# Nanobody substitutions against ribosome-binding factor A

The surface this nanobody covers on ribosome-binding factor A from Phycisphaerae consists of a loop and neighbouring stretches of helix. It offers a mixture of exposed backbone, small nonpolar side chains, charged groups and a tryptophan ring.

Target sequence: MTQRTEQVASTLKRAVQEVLSRGIADPRVHGLITITRVEVSPDLANATVYCTVTPHKHEELSLHGLQSASRWIRRQVADKVRFRRMPQFRFRIDEQLLKQQEVLASIAEATREDERRANLKNKKEN

Starting nanobody sequence: QLQLVESGGGLVQAGGSMRLSCAASGTISDYIMGWHRQAPGKQRELVAKIFEEYTYYDDSVKGRFTISRDNTKNTVYLQMNSLKVEDTAVYYCAAYERFGPEPAYWGQGTQVTVSS

Predicted structure:
């Protein structure tokens, strides 16, 4: 069950990314869109497709355009994969990735502070 | 089947202005409408596109060209200001039937020639 939904999610991630790499005509969809992960409901009826948009300023409008095109994207994906039931798509920004990047930045800053304090201590002892 | 007919092209001096029109045979409100151009020896390239109030422009024309539409007349316009010799091309009206990356319908094109 869990392995099944993970396999479906992995397949959808690749297929959706492939469809998006060919482009969408809608002028709202702009920038580089990367599919970062897909979560599939246990009954395989729904999929949440998480993405990032670069540059960030295009994020909100691109998300609206992707959601507007979701049925079209689903149809293109259905032509590429052979599922008995194709989930409905909902697009979201990958907020967990952004939070992880913030945490890593905070750790990097703390590490630089520790290195500075260690260097100052070494200078005093010398 | 949507038919598109461009008009308004011709000869214009550099720095001048020109407005192209594209008349559609049917309702355009649900289409993404666009203008493409093909300069001699070059491939056809996207110039601008419009869906509702949302627009996109190629960097080479941004600030000089304006795409607009009148859904009651089923007409799309391209206002071209500050024209350069490099803008010389055949200009094509296009319609995207769905969200796909390529236009489904094309006009016959109208020649725009910018002289120095």
């Amino acid at each position: 069950m869990t392995q099944r939904t993970e396999q479906v999610a992995s397949t959808l991630k690749r297929a959706v990314q492939e469809v998006l790499s060919r482009g969408i005509a809608d002028p709202r969809v702009h920038g580089l869109i990367t599919i970062t992960r897909v979560e599939v409901s246990p009954d395989l009826a729904n999929a949440t497709v998480y993405c990032t948009v670069t540059p960030h300023k295009h994020e909100e409008l691109s998300l609206h355009g992707l959601q507007s095109a979701s049925r079209w994207i689903r149809r293109q994906v259905a032509d590429k994969v052979r599922f008995r039931r194709m989930p409905q798509f909902r697009f979201r920004i990958d907020e967990q990735l952004l939070k992880q990047q913030e945490v890593l930045a905070s750790i990097a800053e703390a590490t630089r502070e520790d290195e500075r304090r260690a260097n100052l201590k070494n200078k005093k002892e010398n | 089947q949507l038919q598109l007919v461009e008009s308004g092209g011709g000869l214009v001096q550099a720095g001048g202005s020109m407005r192209l029109s594209c008349a559609a045979s049917g309702t355009i409100s649900d289409y993404i409408m666009g203008w493409h151009r093909q300069a001699p020896g070059k491939q056809r390239e996207l110039v601008a596109k419009i869906f509702e109030e949302y627009t996109y422009y190629d960097d080479s024309v941004k600030g000089r060209f304006t795409i607009s539409r009148d859904n009651t007349k089923n007409t799309v316009y391209l206002q071209m200001n500050s024209l350069k010799v490099e803008d010389t091309a055949v200009y094509y009206c296009a319609a995207y039937e769905r969200f796909g990356p390529e236009p489904a319908y094309w006009g016959q094109g109208t020649q725009v020639t910018v002289s120095s």

All structures and binding effects described here come from computation rather than measurement. Residues are numbered sequentially along each chain, not by an antibody scheme.

In the starting model, all three of the binder's complementarity-determining regions (CDRs) meet the target loop that includes G23 through H30. CDR2 also reaches the target's helical L61, while CDR3 extends to S68, A69 and W72. Each variant is made from, and compared with, the current lead, meaning the best design so far.

## Y96L

It would seem from the prediction that Y96L leaves affinity for the target lower. In the starting design, the binder's Y96 sits in CDR3 and rests against target A25. Leucine keeps nonpolar character but trades the flat ring and its hydroxyl for a shorter, branched side chain. The variant cannot be placed reliably on the target, so a poorer fit against A25 is only a possible explanation. The starting design remains the current lead.

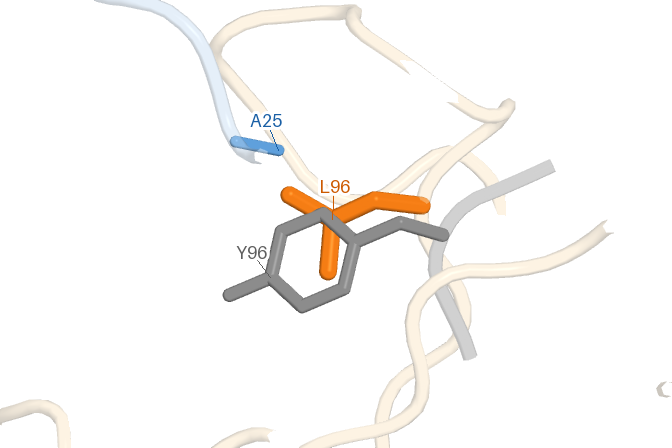
Y96L beside target A25, with the old side chain in gray, the new one in orange and the target in blue. Dashes in these pictures mark polar contacts in a single prediction; the text counts only contacts that most of the models share.

## F99M

F99M leaves the binder's modelled hold on the target looser than that of the current lead. The CDR3 residue F99 lies between the target's loop and helix, touching I24, D26, S68, A69 and W72, while its backbone hydrogen-bonds to the backbone of target A25. No dependable arrangement emerges with methionine. A flexible chain may fill this space less well than a rigid ring, and the substitution is dropped.

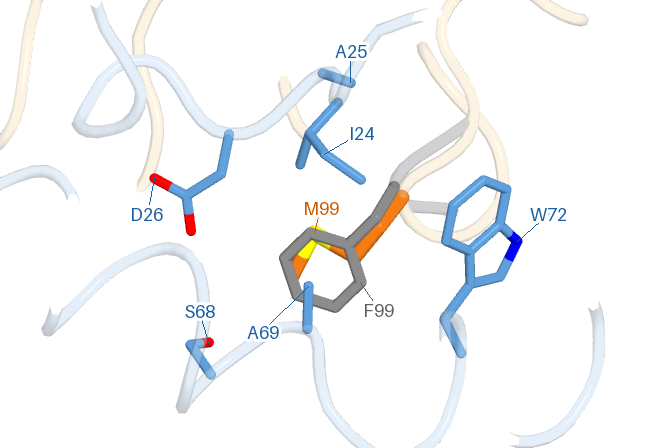
F99M among target I24, A25, D26, S68, A69 and W72.

## Y96M

Introduce Y96M and what you get is a predicted decline in binding. Methionine could in principle bend toward target A25, which the binder's tyrosine contacts, but the modelled complex is too uncertain to show whether it does. Together with the leucine result, this suggests that hydrophobicity alone is not enough at position 96. The tyrosine stays.

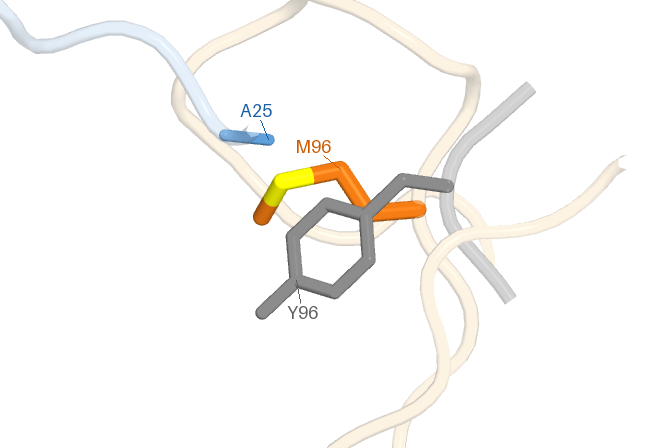
Y96M shown with target A25.

## Y96T

The computed effect of Y96T is reduced target engagement relative to the current lead. Threonine still touches target A25, as tyrosine does. Elsewhere, binder P101 loses contact with target G23, and binder R98 gains a hydrogen bond to target S68 but also approaches the like-charged target R28.

These mixed changes do not single out a cause. Since leucine, methionine and threonine all fall short, the aromatic ring may help support CDR3 as well as touch the target. Y96T is not kept.

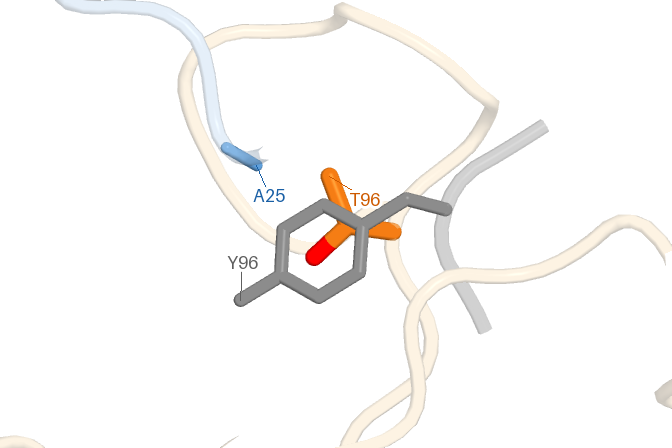
Y96T next to target A25.

## F51W

With F51W, the predicted strength of the interaction is essentially undisturbed. In CDR2, F51 lies against target P27 and R28, and the larger tryptophan keeps both while reaching D26. Binder I32 also picks up target P27, but the backbone hydrogen bond between binder G100 and target A25 disappears. The site appears to have room for a bigger ring without rewarding it, so the current lead keeps phenylalanine.

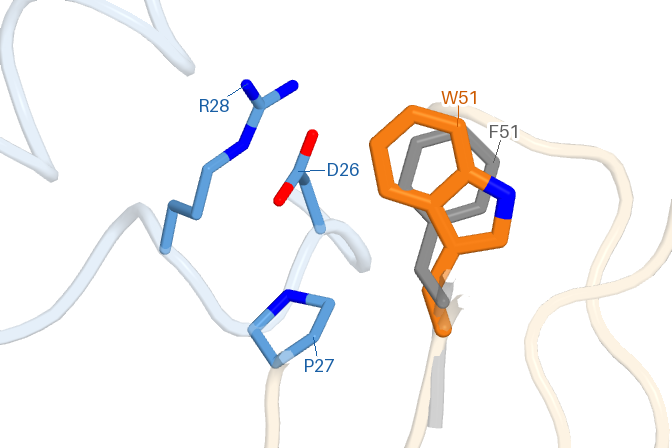
F51W alongside target D26, P27 and R28.

## F99R

It would seem that F99R leaves computed affinity lower. The binder's phenylalanine spans the space from target I24 and D26 to S68, A69 and W72. Arginine might be imagined pairing with D26 or stacking on W72, yet the variant has no trustworthy bound position. Putting a charge among partly nonpolar neighbours plausibly costs more than it returns, and the current lead is unchanged.

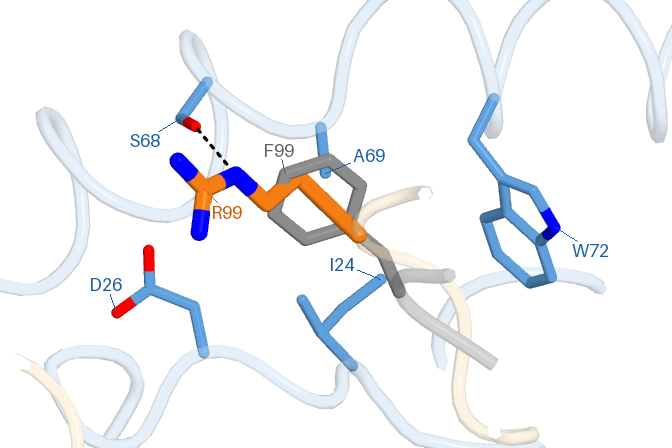
F99R with target I24, D26, S68, A69 and W72.

## I32Y

I32Y leaves the expected hold on the target far looser. The binder's I32, in CDR1, sits directly against A25 and D26 of the target loop. With tyrosine there, the model settles on no clear complex. A reasonable inference is that the long ring crowds a closely fitted spot and keeps the loop from seating. The variant is set aside.

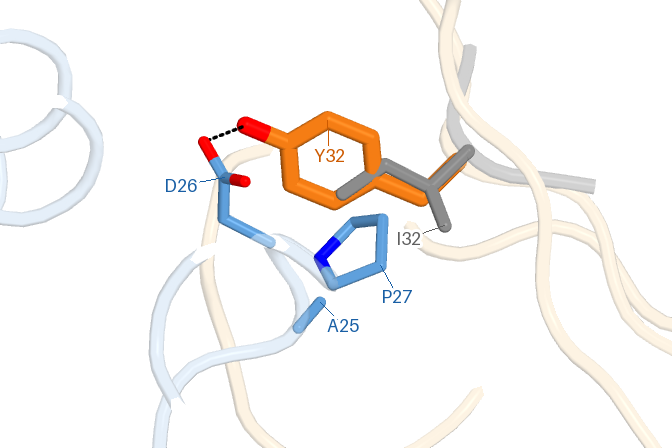
I32Y near target A25, D26 and P27.

## S29D

Introduce S29D and the prediction shows no real shift in binding. Neither serine nor aspartate at this CDR1 position makes a lasting contact with the target, which probably explains why the added negative charge matters so little. There are some rearrangements elsewhere: target P27 gains contact with binder I32 and loses it with binder K49, and binder R98 comes near the like charge of target R28. S29D is not carried forward.

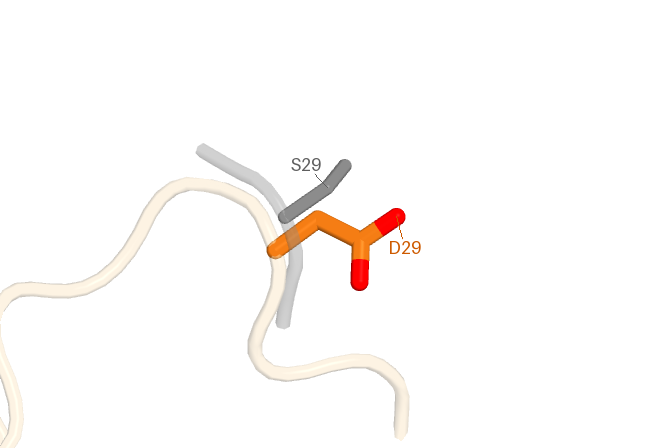
S29D, with no target residue close enough to be drawn.

## P101L

The effect of P101L on modelled engagement is a large reduction. In the current lead, P101 of CDR3 nestles against target G23 and W72, whereas the leucine variant yields no reliable contacts to compare. Proline offers a compact nonpolar surface and also restricts the backbone. Leucine is bulkier and lifts that restriction, and either change could unsettle CDR3. Proline is retained.

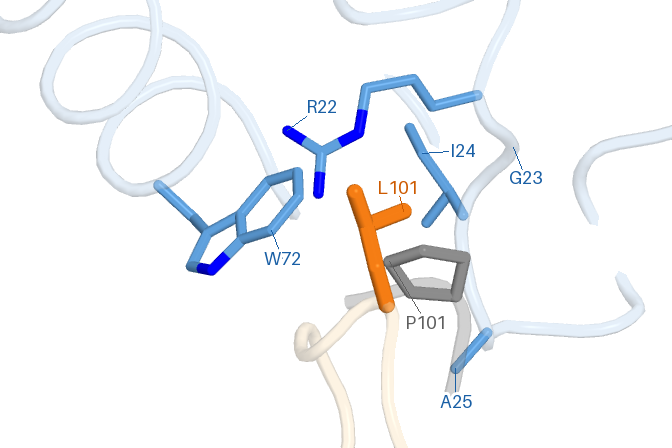
P101L with target R22, G23, I24, A25 and W72.

## F99Y

Due to F99Y, the predicted interaction is reinforced. The binder's tyrosine preserves the contacts of phenylalanine with target I24, D26, S68, A69 and W72, along with the backbone hydrogen bond to A25. It adds hydrogen bonds to both the backbone and the side chain of target S68, although binder G100 loses its backbone bond to target A25.

The likely advantage is that the ring keeps its fit while the new hydroxyl finds polar partners, which offset the cost of shedding water. The F99Y variant becomes the current lead.

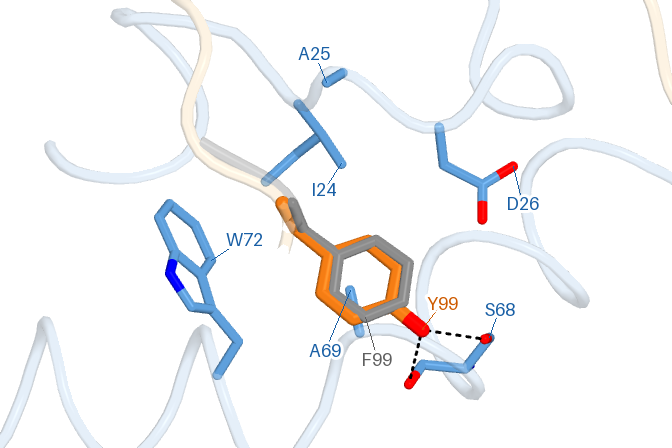
F99Y among target I24, A25, D26, S68, A69 and W72.

## I50F

It would seem that I50F leaves predicted affinity below that of the new lead. The binder's I50, in CDR2, only grazes target P27, and phenylalanine does no more. Nearby, binder Y56 loses the contact it has with P27 in the current lead. The direct contacts do not explain the decline, though the larger ring may shift its CDR2 neighbours. Isoleucine stays.

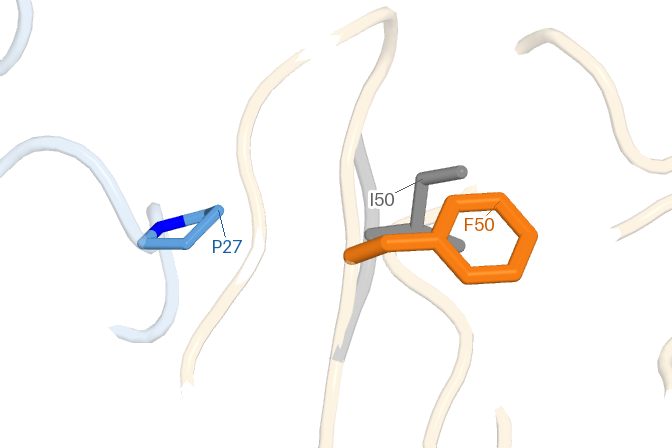
I50F shown with target P27.

## Y99L

Y99L leaves the computed hold far looser than in the current lead. The binder's Y99 links target I24, A25 and D26 with S68, A69 and W72, and no convincing bound arrangement is found once leucine replaces it. Leucine has neither a broad aromatic face nor a hydroxyl to offer S68, so it probably gives up packing and hydrogen bonding together. Y99 is kept.

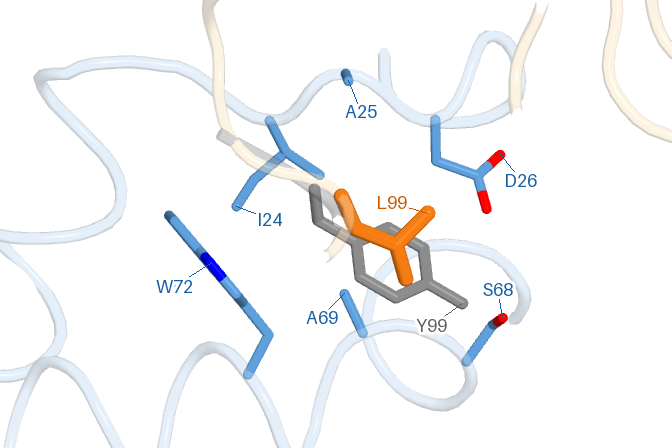
Y99L surrounded by target I24, A25, D26, S68, A69 and W72.

## Y99E

Introduce Y99E and what you get is a steep decline in expected binding. Glutamate can accept hydrogen bonds, but it cannot reproduce the ring that the binder lays against target I24, A69 and W72. It could also be repelled by target D26, although its placement is too uncertain to tell. With methionine, arginine, leucine and glutamate all disfavoured, position 99 appears to need an aromatic side chain. The current lead stands.

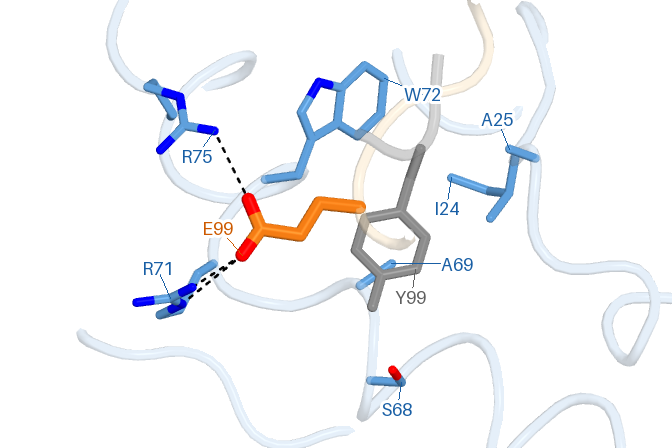
Y99E with target I24, A25, S68, A69, R71, W72 and R75.

## P101L in the F99Y background

Made in the lead that carries Y99, P101L again greatly reduces predicted engagement. Here the binder's P101 touches target R22 and G23, and the leucine variant once more lacks a well-defined position on the target. The hydrogen bonding added by Y99 evidently does not compensate, which suggests that proline's shape or rigidity matters in both backgrounds. The substitution is discarded.

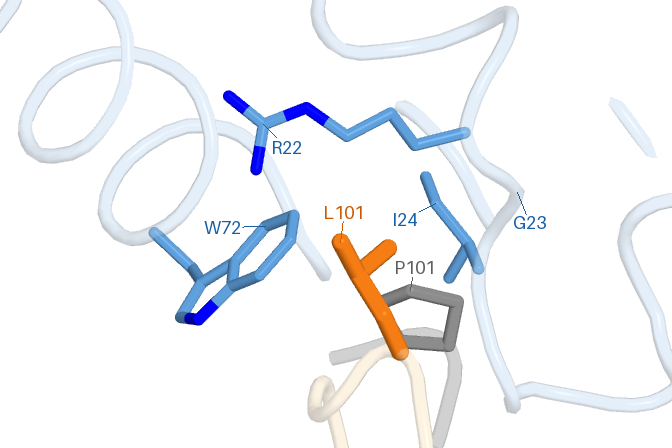
P101L beside target R22, G23, I24 and W72.

## K49W

Due to K49W, the modelled interaction is severely undermined. The binder's K49, in CDR2, runs alongside target A25 and P27 and hydrogen-bonds to the backbone of A25. Lysine suits an exposed loop because its slender chain can deliver an amino group to a backbone carbonyl. The tryptophan variant gives no credible complex, perhaps because its rigid bulk both removes that bond and obstructs the loop. Lysine remains.

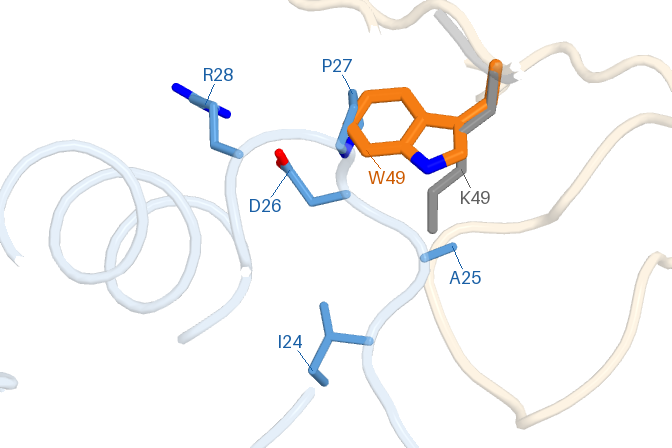
K49W laid onto the earlier design's pose, with target I24, A25, D26, P27 and R28.

## G100P

It would seem that G100P leaves predicted affinity higher. In the current lead, G100 of CDR3 only brushes target A25 and W72, while proline sits firmly against W72. Binder R98 gains a backbone-to-backbone hydrogen bond with target D26, and binder I32 and Y54 gain contact with target P27. In exchange, binder K49, Y56 and R98 lose contact with target A25, P27 and W72, respectively.

Proline may help both by facing the tryptophan ring and by stiffening CDR3 in a suitable shape. It cannot donate a backbone hydrogen bond, but the glycine's bond to target A25 is already absent in this background. The design with F99Y+G100P becomes the current lead.

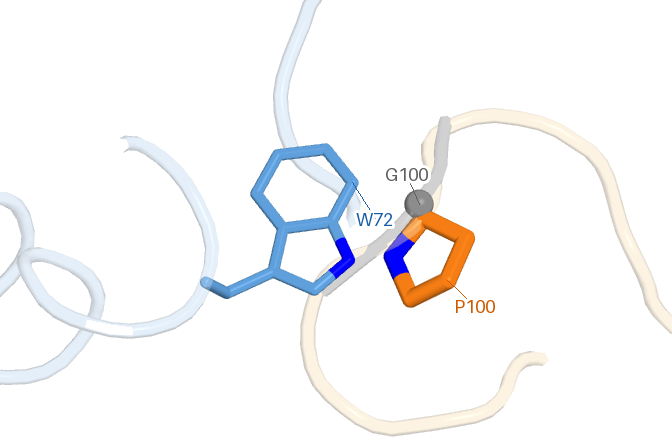
G100P next to target W72.

## I32V

I32V leaves the binder's computed hold tighter than that of the current lead. Valine, one carbon smaller, keeps the same CDR1 contacts with target A25 and P27. Binder K49 regains its contact with target A25, while binder Y54 loses target P27. The contacts alone do not clearly explain the gain, but a smaller side chain may let the target loop settle closer, which also fits the large predicted loss with tyrosine. I32V is carried forward.

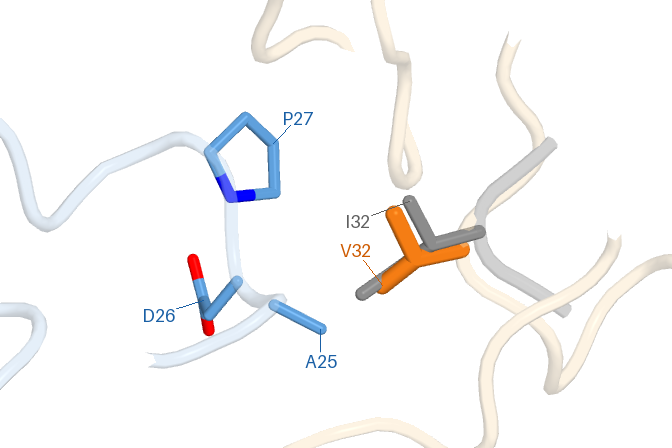
I32V alongside target A25, D26 and P27.

## I32V+F99Y+G100P

The best design overall combines I32V+F99Y+G100P. It is predicted to bind far better than the starting nanobody, and its interface is modelled with confidence.

Final nanobody sequence: QLQLVESGGGLVQAGGSMRLSCAASGTISDYVMGWHRQAPGKQRELVAKIFEEYTYYDDSVKGRFTISRDNTKNTVYLQMNSLKVEDTAVYYCAAYERYPPEPAYWGQGTQVTVSS

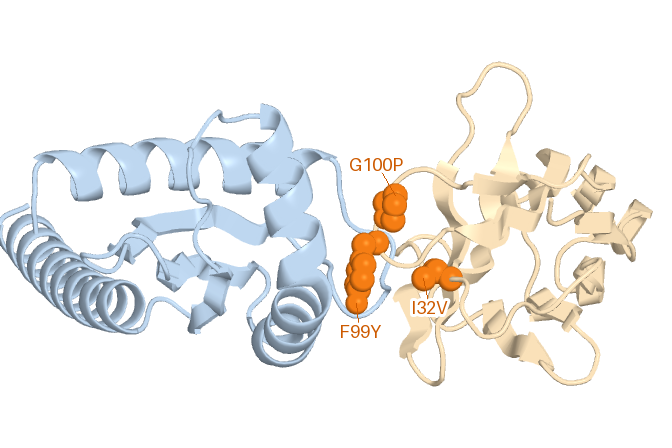
The whole final complex, with the target in pale blue, the binder in pale orange and the side chains changed by I32V+F99Y+G100P as orange spheres.

## What this target wants from a binder

The predictions favour a CDR3 that bridges the target's loop and helix. At its centre is tyrosine at binder position 99, with its ring among target I24, A69 and W72 and hydrogen bonds to S68. Prolines at binder positions 100 and 101 add compact surfaces against W72, and tyrosine is preferred at 96, beside target A25. Binder R98 forms a salt bridge with target D26 in the final model, though no variant tests its contribution.

Along the target loop, the predictions favour a small branched side chain at binder position 32 and lysine at 49, which in the final design bonds to the backbone of target I24 and A25. Either phenylalanine or tryptophan serves at position 51, over target P27. Binder Y54 and Y56, also untested, extend the interface to target R28, H30 and L61.

The models argue against added bulk at binder positions 32, 49 and 50, non-aromatic replacements at 96 and 99, and leucine in place of P101. On this surface, they favour keeping the existing fit and refining it with a well-placed hydroxyl, a stiffer loop and a slightly smaller side chain.